User: The target is a DMP19 C-terminal domain-containing protein (DNA mimic family) from Planctomycetia, possibly just one domain of it.

Target: MPTETEVFDRIDSVIEPFDSYKRALEDLREIPPGFAYCFAIHYVHADIFNGGISQLHGNSSWCLILDAIDGAKAANVPAVAQVLREIVYYYHAKGRSKLKRRIPDGYFDDMPSDWDKSLETLEDDYFALESDIENLIPTLCEKHESLFQPSA

Starting minibinder: SADERFEKLYEYLKKILKIEELSPEAKELIEYAAEILKLGSRPGKDAEPVTQEQLDEFVERFKKLPKEEQGAVKRFLRFFPYSNSAILLFNAIR

The predicted pose of the binder on its target:
Amino acid sequence: MPTETEVFDRIDSVIEPFDSYKRALEDLREIPPGFAYCFAIHYVHADIFNGGISQLHGNSSWCLILDAIDGAKAANVPAVAQVLREIVYYYHAKGRSKLKRRIPDGYFDDMPSDWDKSLETLEDDYFALESDIENLIPTLCEKHESLFQPSA
Amino acid sequence: SADERFEKLYEYLKKILKIEELSPEAKELIEYAAEILKLGSRPGKDAEPVTQEQLDEFVERFKKLPKEEQGAVKRFLRFFPYSNSAILLFNAIR
């Protein structure tokens, strides 16, 4: 099983020289998906932690959020995946999303018709999950090693 | 204040990165880096950019750490992708 250090050393090797988060994700698609998940989880969290959800949305790191959601799902932590998906929905439903990447068809089909969370509520929900968020990358490394291995 | 906000951020990172479980050498190096980042995060004219002397000392101490603790230092710096000081420190140990 890879350590977190080994995972991020491989990420750093693959994305060098760093150009952009979009390019980094493109490069990470060439290796097993766990690396892109860990990359996205880390930098989405760093942005929200430093400046809140609005900072993430305003930064180029916003392009990472769909892979962070997929990583939380892959870690079997659906509560984190859900709050991140609601963050995307907040901006998408209001016509303010800066994602250039197409959102998958039906991505929001199960959202309640009366969904009406404020950005403040979403930040409260996100930080209420801080322990689960902190454990995402360790969980992927320790319990989901196949995500870091070439496909059979 | 900017310093107080940075210190709150640093206390949180010590918890989530389990910095207190590291060797004294690694903990002291992360504290050294944190001070550099705090000084660099000050507004306007009060900002103190990282110096070459600080970079050289950081690199010298980093090289002496075991690989896993080098990884912990890198993980700490990755929480500051917007900081010019963090970028310079990270690039110096890359």

How does the binder sit?

Model: Every structure and outcome here is computed, not measured. In binder helix 1, Leu9, Tyr12 and Leu13 gather around target Phe49. In helix 4, Arg78 and Phe79 lie against target His42 and its neighbours, while basic side chains pair with target Glu4, Asp9 and Asp12. Binder Tyr82, in the following loop, reaches target Asp47. Each round edits the parent sequence, meaning the best binder so far.

User: Leu9 rests against target Phe49. Does Leu9→Phe push predicted affinity up or down?

Model: Down, sharply. No reliable pose emerges, so the cause is uncertain, but the ring may be too bulky for this spot. Leu9 stays.

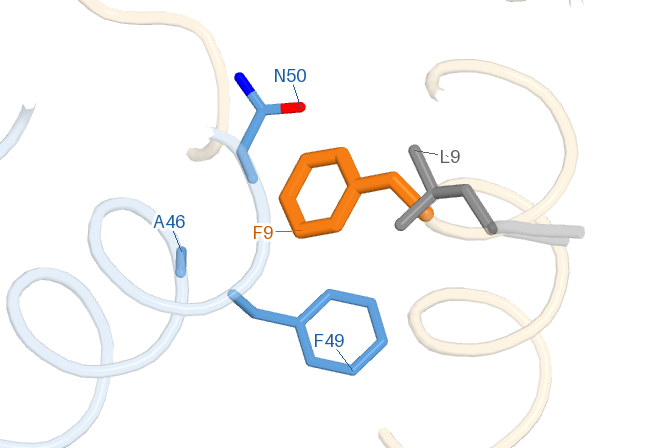
Leu9→Phe near target Ala46, Phe49 and Asn50, with the old side chain gray, the new one orange and target residues blue. The close-ups each come from a single predicted structure, whose polar contacts are dashed; the text counts only contacts that most of the models share.

User: Phe90, in helix 5, only grazes target Asp12. Rate Phe90→Gln: helps, hurts or neutral?

Model: It helps greatly in the prediction and joins the parent sequence. Gln90 merely brushes target Tyr43, but binder Ile87 and Asn91 now meet target Phe18. Binder Arg78 trades its salt bridge to target Asp12 for one to Glu4, and binder Arg94 leaves target Glu16. Removing the ring perhaps lets helix 5 settle better.

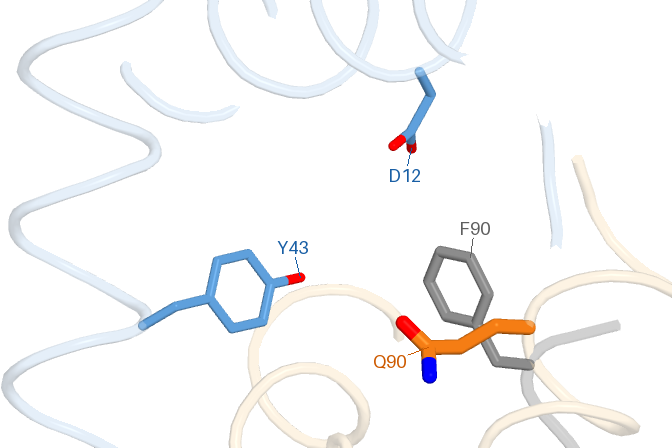
Phe90→Gln with target Asp12 and Tyr43.

User: Tyr82 hydrogen-bonds to target Asp47 and Ser61 and leans on Asn59. Statement: Tyr82→Glu would impair recognition. True?

Model: True, predicted recognition suffers badly. Glu82 bonds to target Ser60 instead, and the contacts with target Phe18 and the bridge from binder Arg78 to target Glu4 disappear. Asp47 probably repels the new negative charge. The edit is dropped.

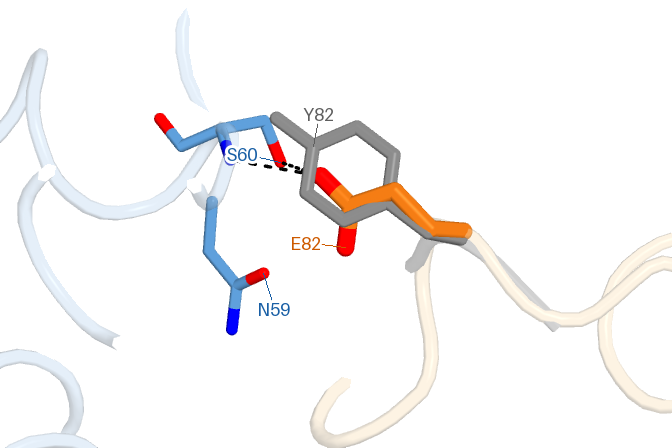
Tyr82→Glu with target Asn59 and Ser60, the old binder overlaid on the new pose.

User: Tyr12 lies against target Phe49 and hydrogen-bonds to Glu130 and Glu134. With Tyr12→Phe, would the binder hold on more firmly?

Model: No, much less firmly in the model, so it is discarded. The ring still touches target Phe49 and Glu130, but both hydrogen bonds go, as do the more distant Phe18 contacts and Arg78's bridge to target Glu4. These acids seem to need a polar partner.

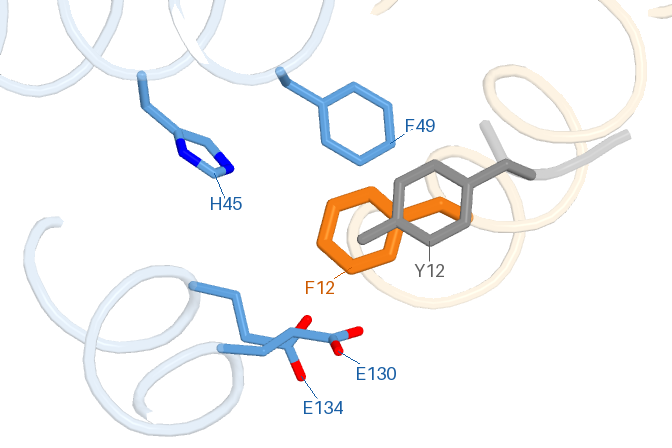
Tyr12→Phe with target His45, Phe49, Glu130 and Glu134.

User: Leu13 also touches target Phe49. Is Leu13→Met predicted to improve on the parent sequence?

Model: No, it is a large step backward. The binder adopts another pose, with Met13 just skimming target His42. Branched leucine may fit against Phe49 in a way that flexible methionine cannot. Leu13 remains.

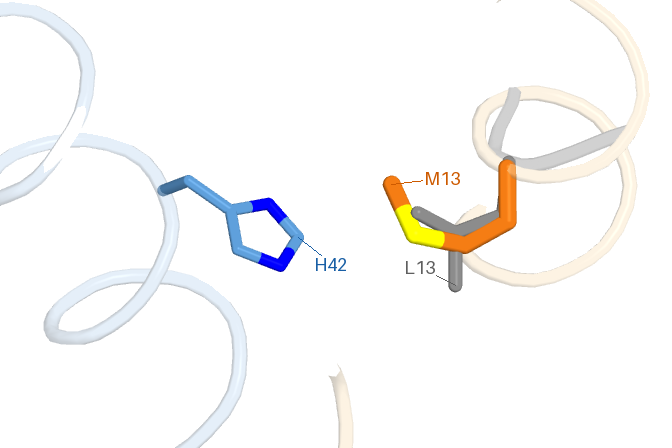
Leu13→Met with target His42, the old binder overlaid on the new pose.

User: Back to Tyr12, which contacts target Phe49, Glu130 and Glu134. What's Tyr12→Arg likely to do to binding?

Model: Likely enhance it, and the edit is carried forward. Arg12 keeps the contact with target Phe49 and forms a salt bridge with Glu130, while binder Ile16 also reaches Phe49. Arginine's hydrocarbon stem and charged tip plausibly suit an aromatic ring bordered by acids, even without the bond to Glu134.

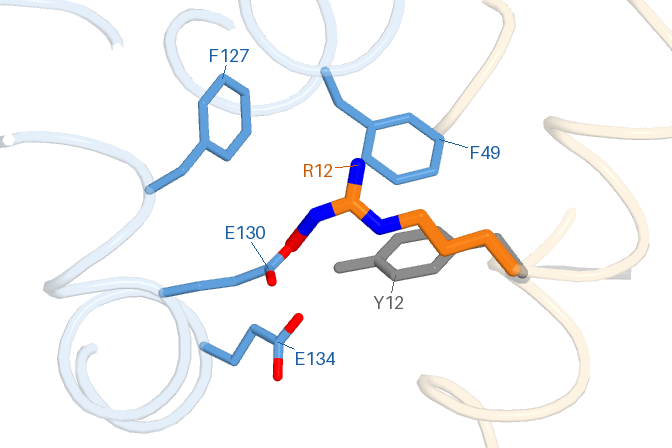
Tyr12→Arg with target Phe49, Phe127, Glu130 and Glu134.

User: Tyr82 now lies against target Tyr21 and Asn59 and bonds to Asp47 and Ser61. Does Tyr82→Asn move predicted affinity up or down?

Model: Up, so it enters the parent sequence. Asn82 retains only the hydrogen bond to target Asp47, and binder Phe79 loses touch with target Ala46. A neutral amide can donate to Asp47 where glutamate would be repelled, but the contacts don't explain why it beats tyrosine.

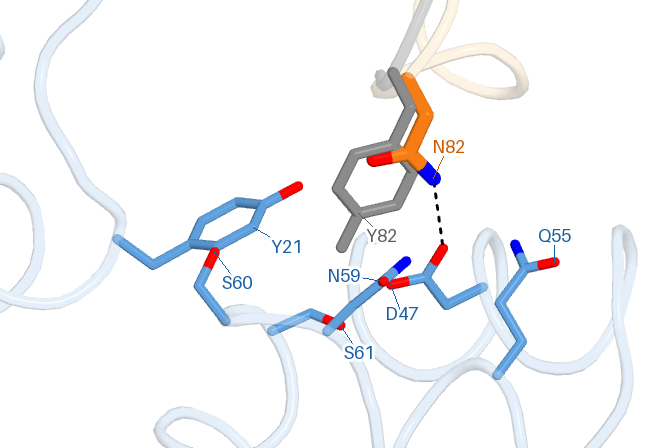
Tyr82→Asn with target Tyr21, Asp47, Asn59 and Ser61.

User: Phe79 nestles against target His42, His45 and Phe49, with a backbone hydrogen bond to Asn50. How would you rate Phe79→Tyr?

Model: Neutral, as predicted, so Phe79 stays. Tyr79 preserves those contacts and adds a hydrogen bond to target Glu134, while binder Leu9 gains target Asn50. The new bond may only repay the cost of taking the hydroxyl out of water.

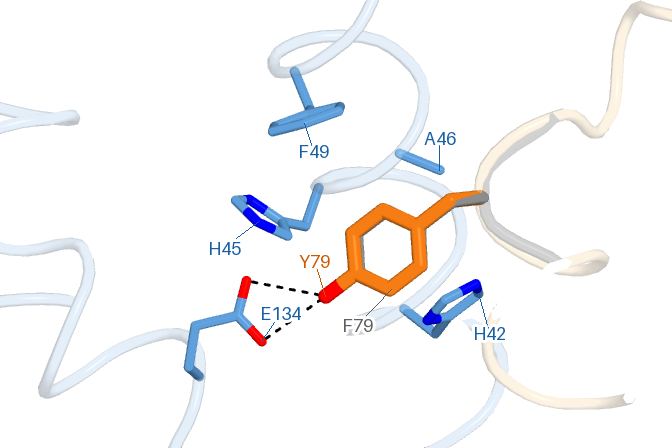
Phe79→Tyr with target His42, His45, Phe49 and Glu134.

User: Take the same ring, against target His42, His45 and Phe49. Is it true that Phe79→His would impair recognition?

Model: True, the predicted loss is severe, and the edit is rejected. The binder finds no dependable placement. Histidine is smaller and more polar than phenylalanine or tyrosine, so it may fill this site poorly.

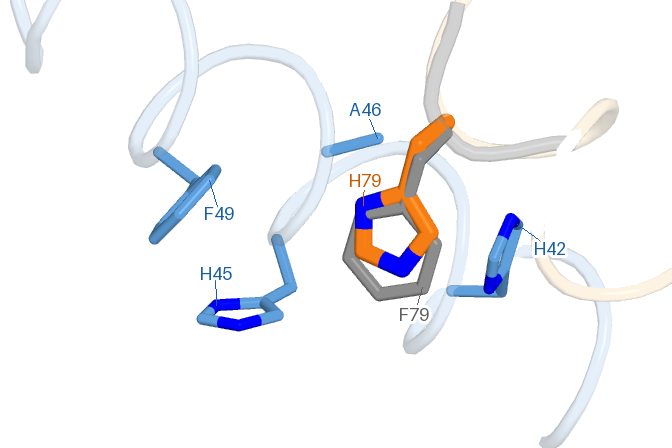
Phe79→His with target His42, His45, Ala46 and Phe49.

User: Arg12 touches target Phe49 and pairs with Glu130. Would Arg12→Leu give a firmer hold?

Model: No, the modelled hold is weaker, and Arg12 is kept. Leu12 still meets target Phe49 but cannot form the salt bridge, the likely cause. Binder Phe79 also slips from target Phe49 toward Ala46.

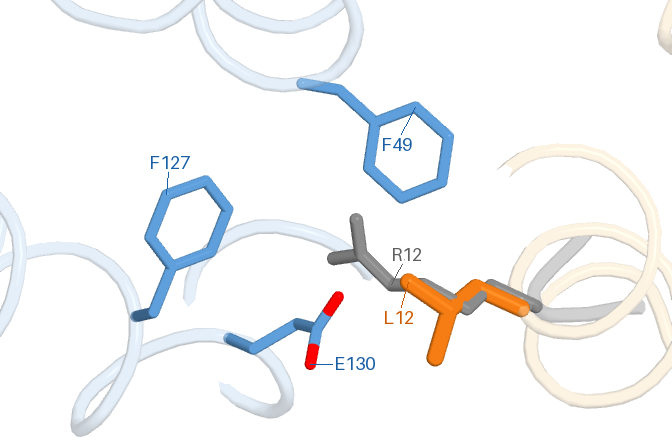
Arg12→Leu with target Phe49, Phe127 and Glu130.

User: Phe79 still sits against target His42, His45 and Phe49. Is Phe79→Ile a predicted improvement?

Model: No, a major setback, and it is not kept. The pose shifts, leaving Ile79 in faint contact with target His42 and Tyr43. Salt bridges to target Asp12 and Glu16 appear, while binder Lys74 loses target Asp9, Arg78 loses Glu4 and Ile16 loses Glu134. Hydrophobicity alone seems insufficient here without a broad, flat ring.

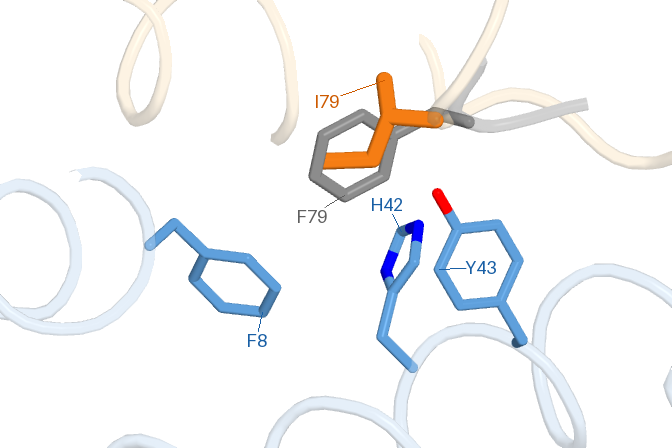
Phe79→Ile with target Phe8, His42 and Tyr43, the old binder overlaid on the new pose.

User: Arg78 pairs with target Glu4, lies along Phe8, His42 and Tyr43, and bonds to His42 through the backbone. What's Arg78→Asn likely to do to binding?

Model: Likely diminish it greatly, so Arg78 stays. The prediction yields no convincing pose. Asparagine presumably lacks both the reach to cover those rings and the charge to pair with Glu4.

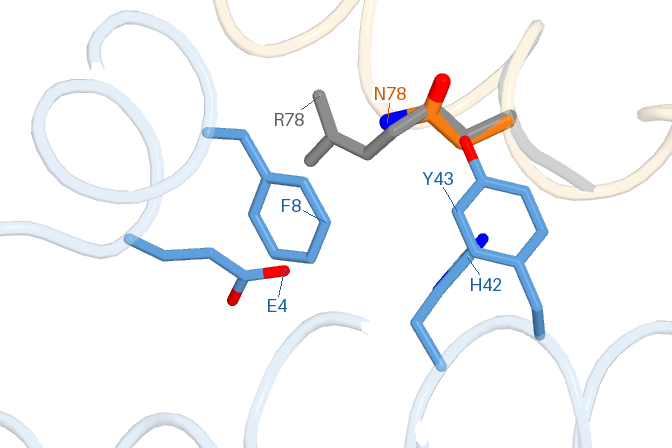
Arg78→Asn with target Glu4, Phe8, His42 and Tyr43, the variant overlaid on the earlier design's pose.

User: Phe80, in the loop after helix 4, hardly touches target Asn50. Does Phe80→Leu send predicted affinity up or down?

Model: Far down, with no trustworthy pose, and the edit is dropped. So slight a contact doesn't explain this. Phe80 may support the binder's own fold beside Phe79.

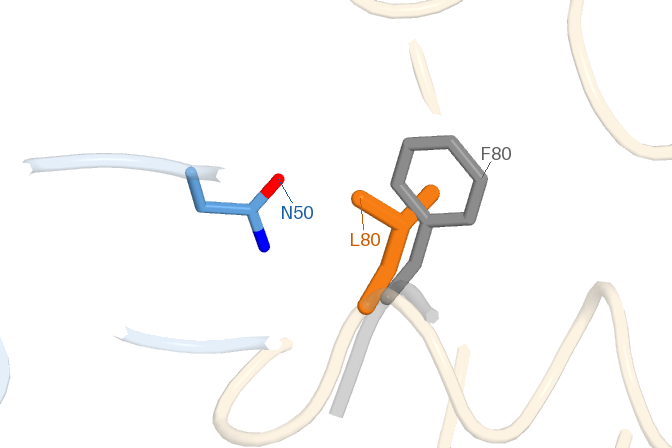
Phe80→Leu with target Asn50.

User: Arg78 again, spanning target Phe8, His42 and Tyr43 and bridging to Glu4. Does Arg78→Tyr help, hurt or do neither?

Model: It hurts heavily in the model, which cannot place the binder with confidence. Bulk apparently cannot replace a long, flexible, positive side chain, even among aromatic neighbours. The parent sequence is unchanged.

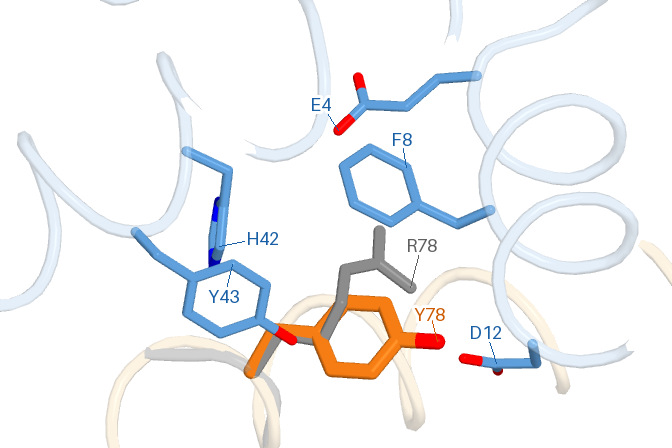
Arg78→Tyr with target Glu4, Phe8, Asp12, His42 and Tyr43, the variant overlaid on the earlier design's pose.

User: Arg5, in helix 1, hydrogen-bonds to the backbone of target Asn50. Statement: Arg5→Trp would impair recognition. True?

Model: True, predicted recognition falls steeply, so Arg5 remains. Trp5 lies against target Ala46, Phe49 and Asn50, but with the binder in a different pose. The large ring may compete for surface that other binder residues normally cover.

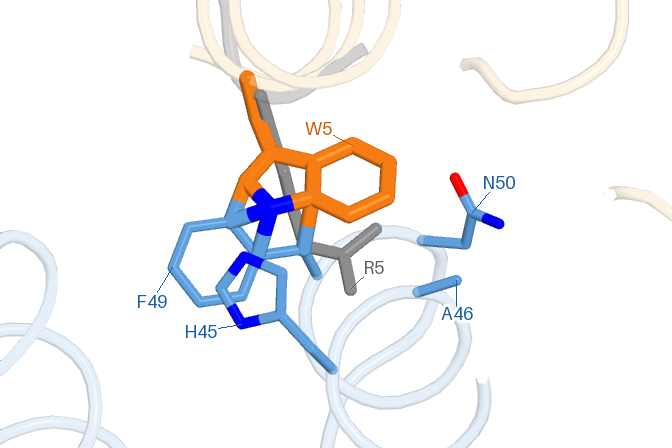
Arg5→Trp with target His45, Ala46, Phe49 and Asn50, the old binder overlaid on the new pose.

User: The C-terminal Arg94 bonds to the backbone of target Asp12 and Ile15 and touches Pro17. Would the binder grip more firmly with Arg94→His?

Model: No, less firmly by prediction, and Arg94 is retained. His94 keeps only a contact with target Asp12. It is probably too short to supply the same hydrogen bonds.

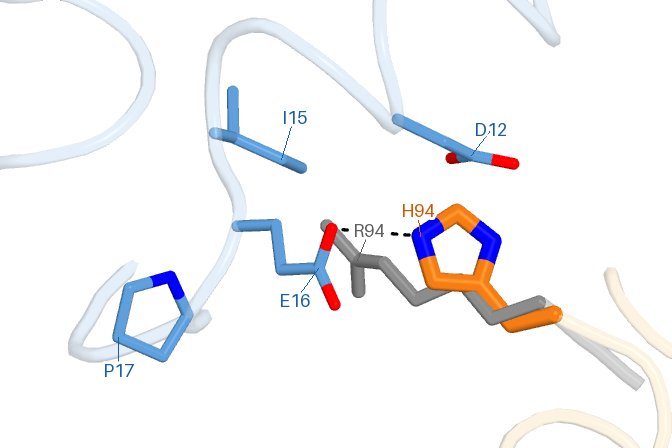
Arg94→His with target Asp12, Ile15, Glu16 and Pro17.

User: Arg12 lies on target Phe49 and bridges to Glu130. Is Arg12→Phe predicted to beat the parent sequence?

Model: No, it falls far behind and is set aside. Phe12 touches target Phe49 but offers Glu130 no partner. As with leucine and the earlier phenylalanine, a purely nonpolar side chain seems to satisfy only part of this site.

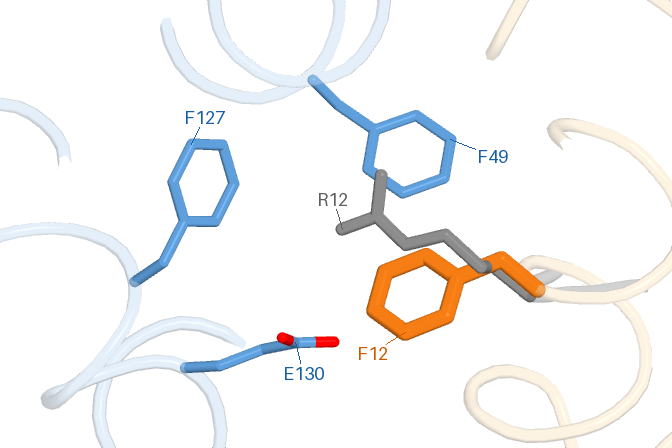
Arg12→Phe with target Phe49, Phe127 and Glu130.

User: Which design comes out best overall?

Model: The one carrying Tyr12→Arg + Tyr82→Asn + Phe90→Gln. It is predicted to bind far better than the start, with a confidently modelled interface.

Final binder: SADERFEKLYERLKKILKIEELSPEAKELIEYAAEILKLGSRPGKDAEPVTQEQLDEFVERFKKLPKEEQGAVKRFLRFFPNSNSAILLQNAIR

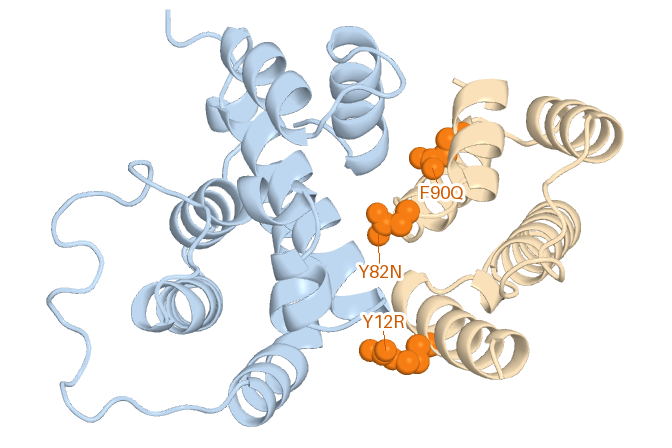
The whole final complex, target pale blue and binder pale orange, with side chains that differ from the start as orange spheres.

User: What does this target want from a binder?

Model: The predictions favor surrounding target Phe49 with aliphatic side chains, binder Leu9, Leu13 and Ile16, and placing phenylalanine or tyrosine at binder position 79, against target His42 and His45. They favor arginine at binder positions 12 and 78, where it can lie along an aromatic ring and pair with target Glu130 or Glu4, and at 5 and 94, where it bonds to the target's backbone. Binder Lys74 and Arg75 add salt bridges, though neither is tested by an edit.

Binder position 82 does best with a small, neutral donor for target Asp47. Position 90 prefers glutamine to phenylalanine, with helix 5 resting on target Phe18.

The predictions disfavor an acid at binder position 82, nonpolar residues at 12, bulky rings at 5 and 9, methionine at 13, histidine or isoleucine at 79, and giving up Arg78, Arg94 or Phe80, even though Phe80 scarcely meets the target.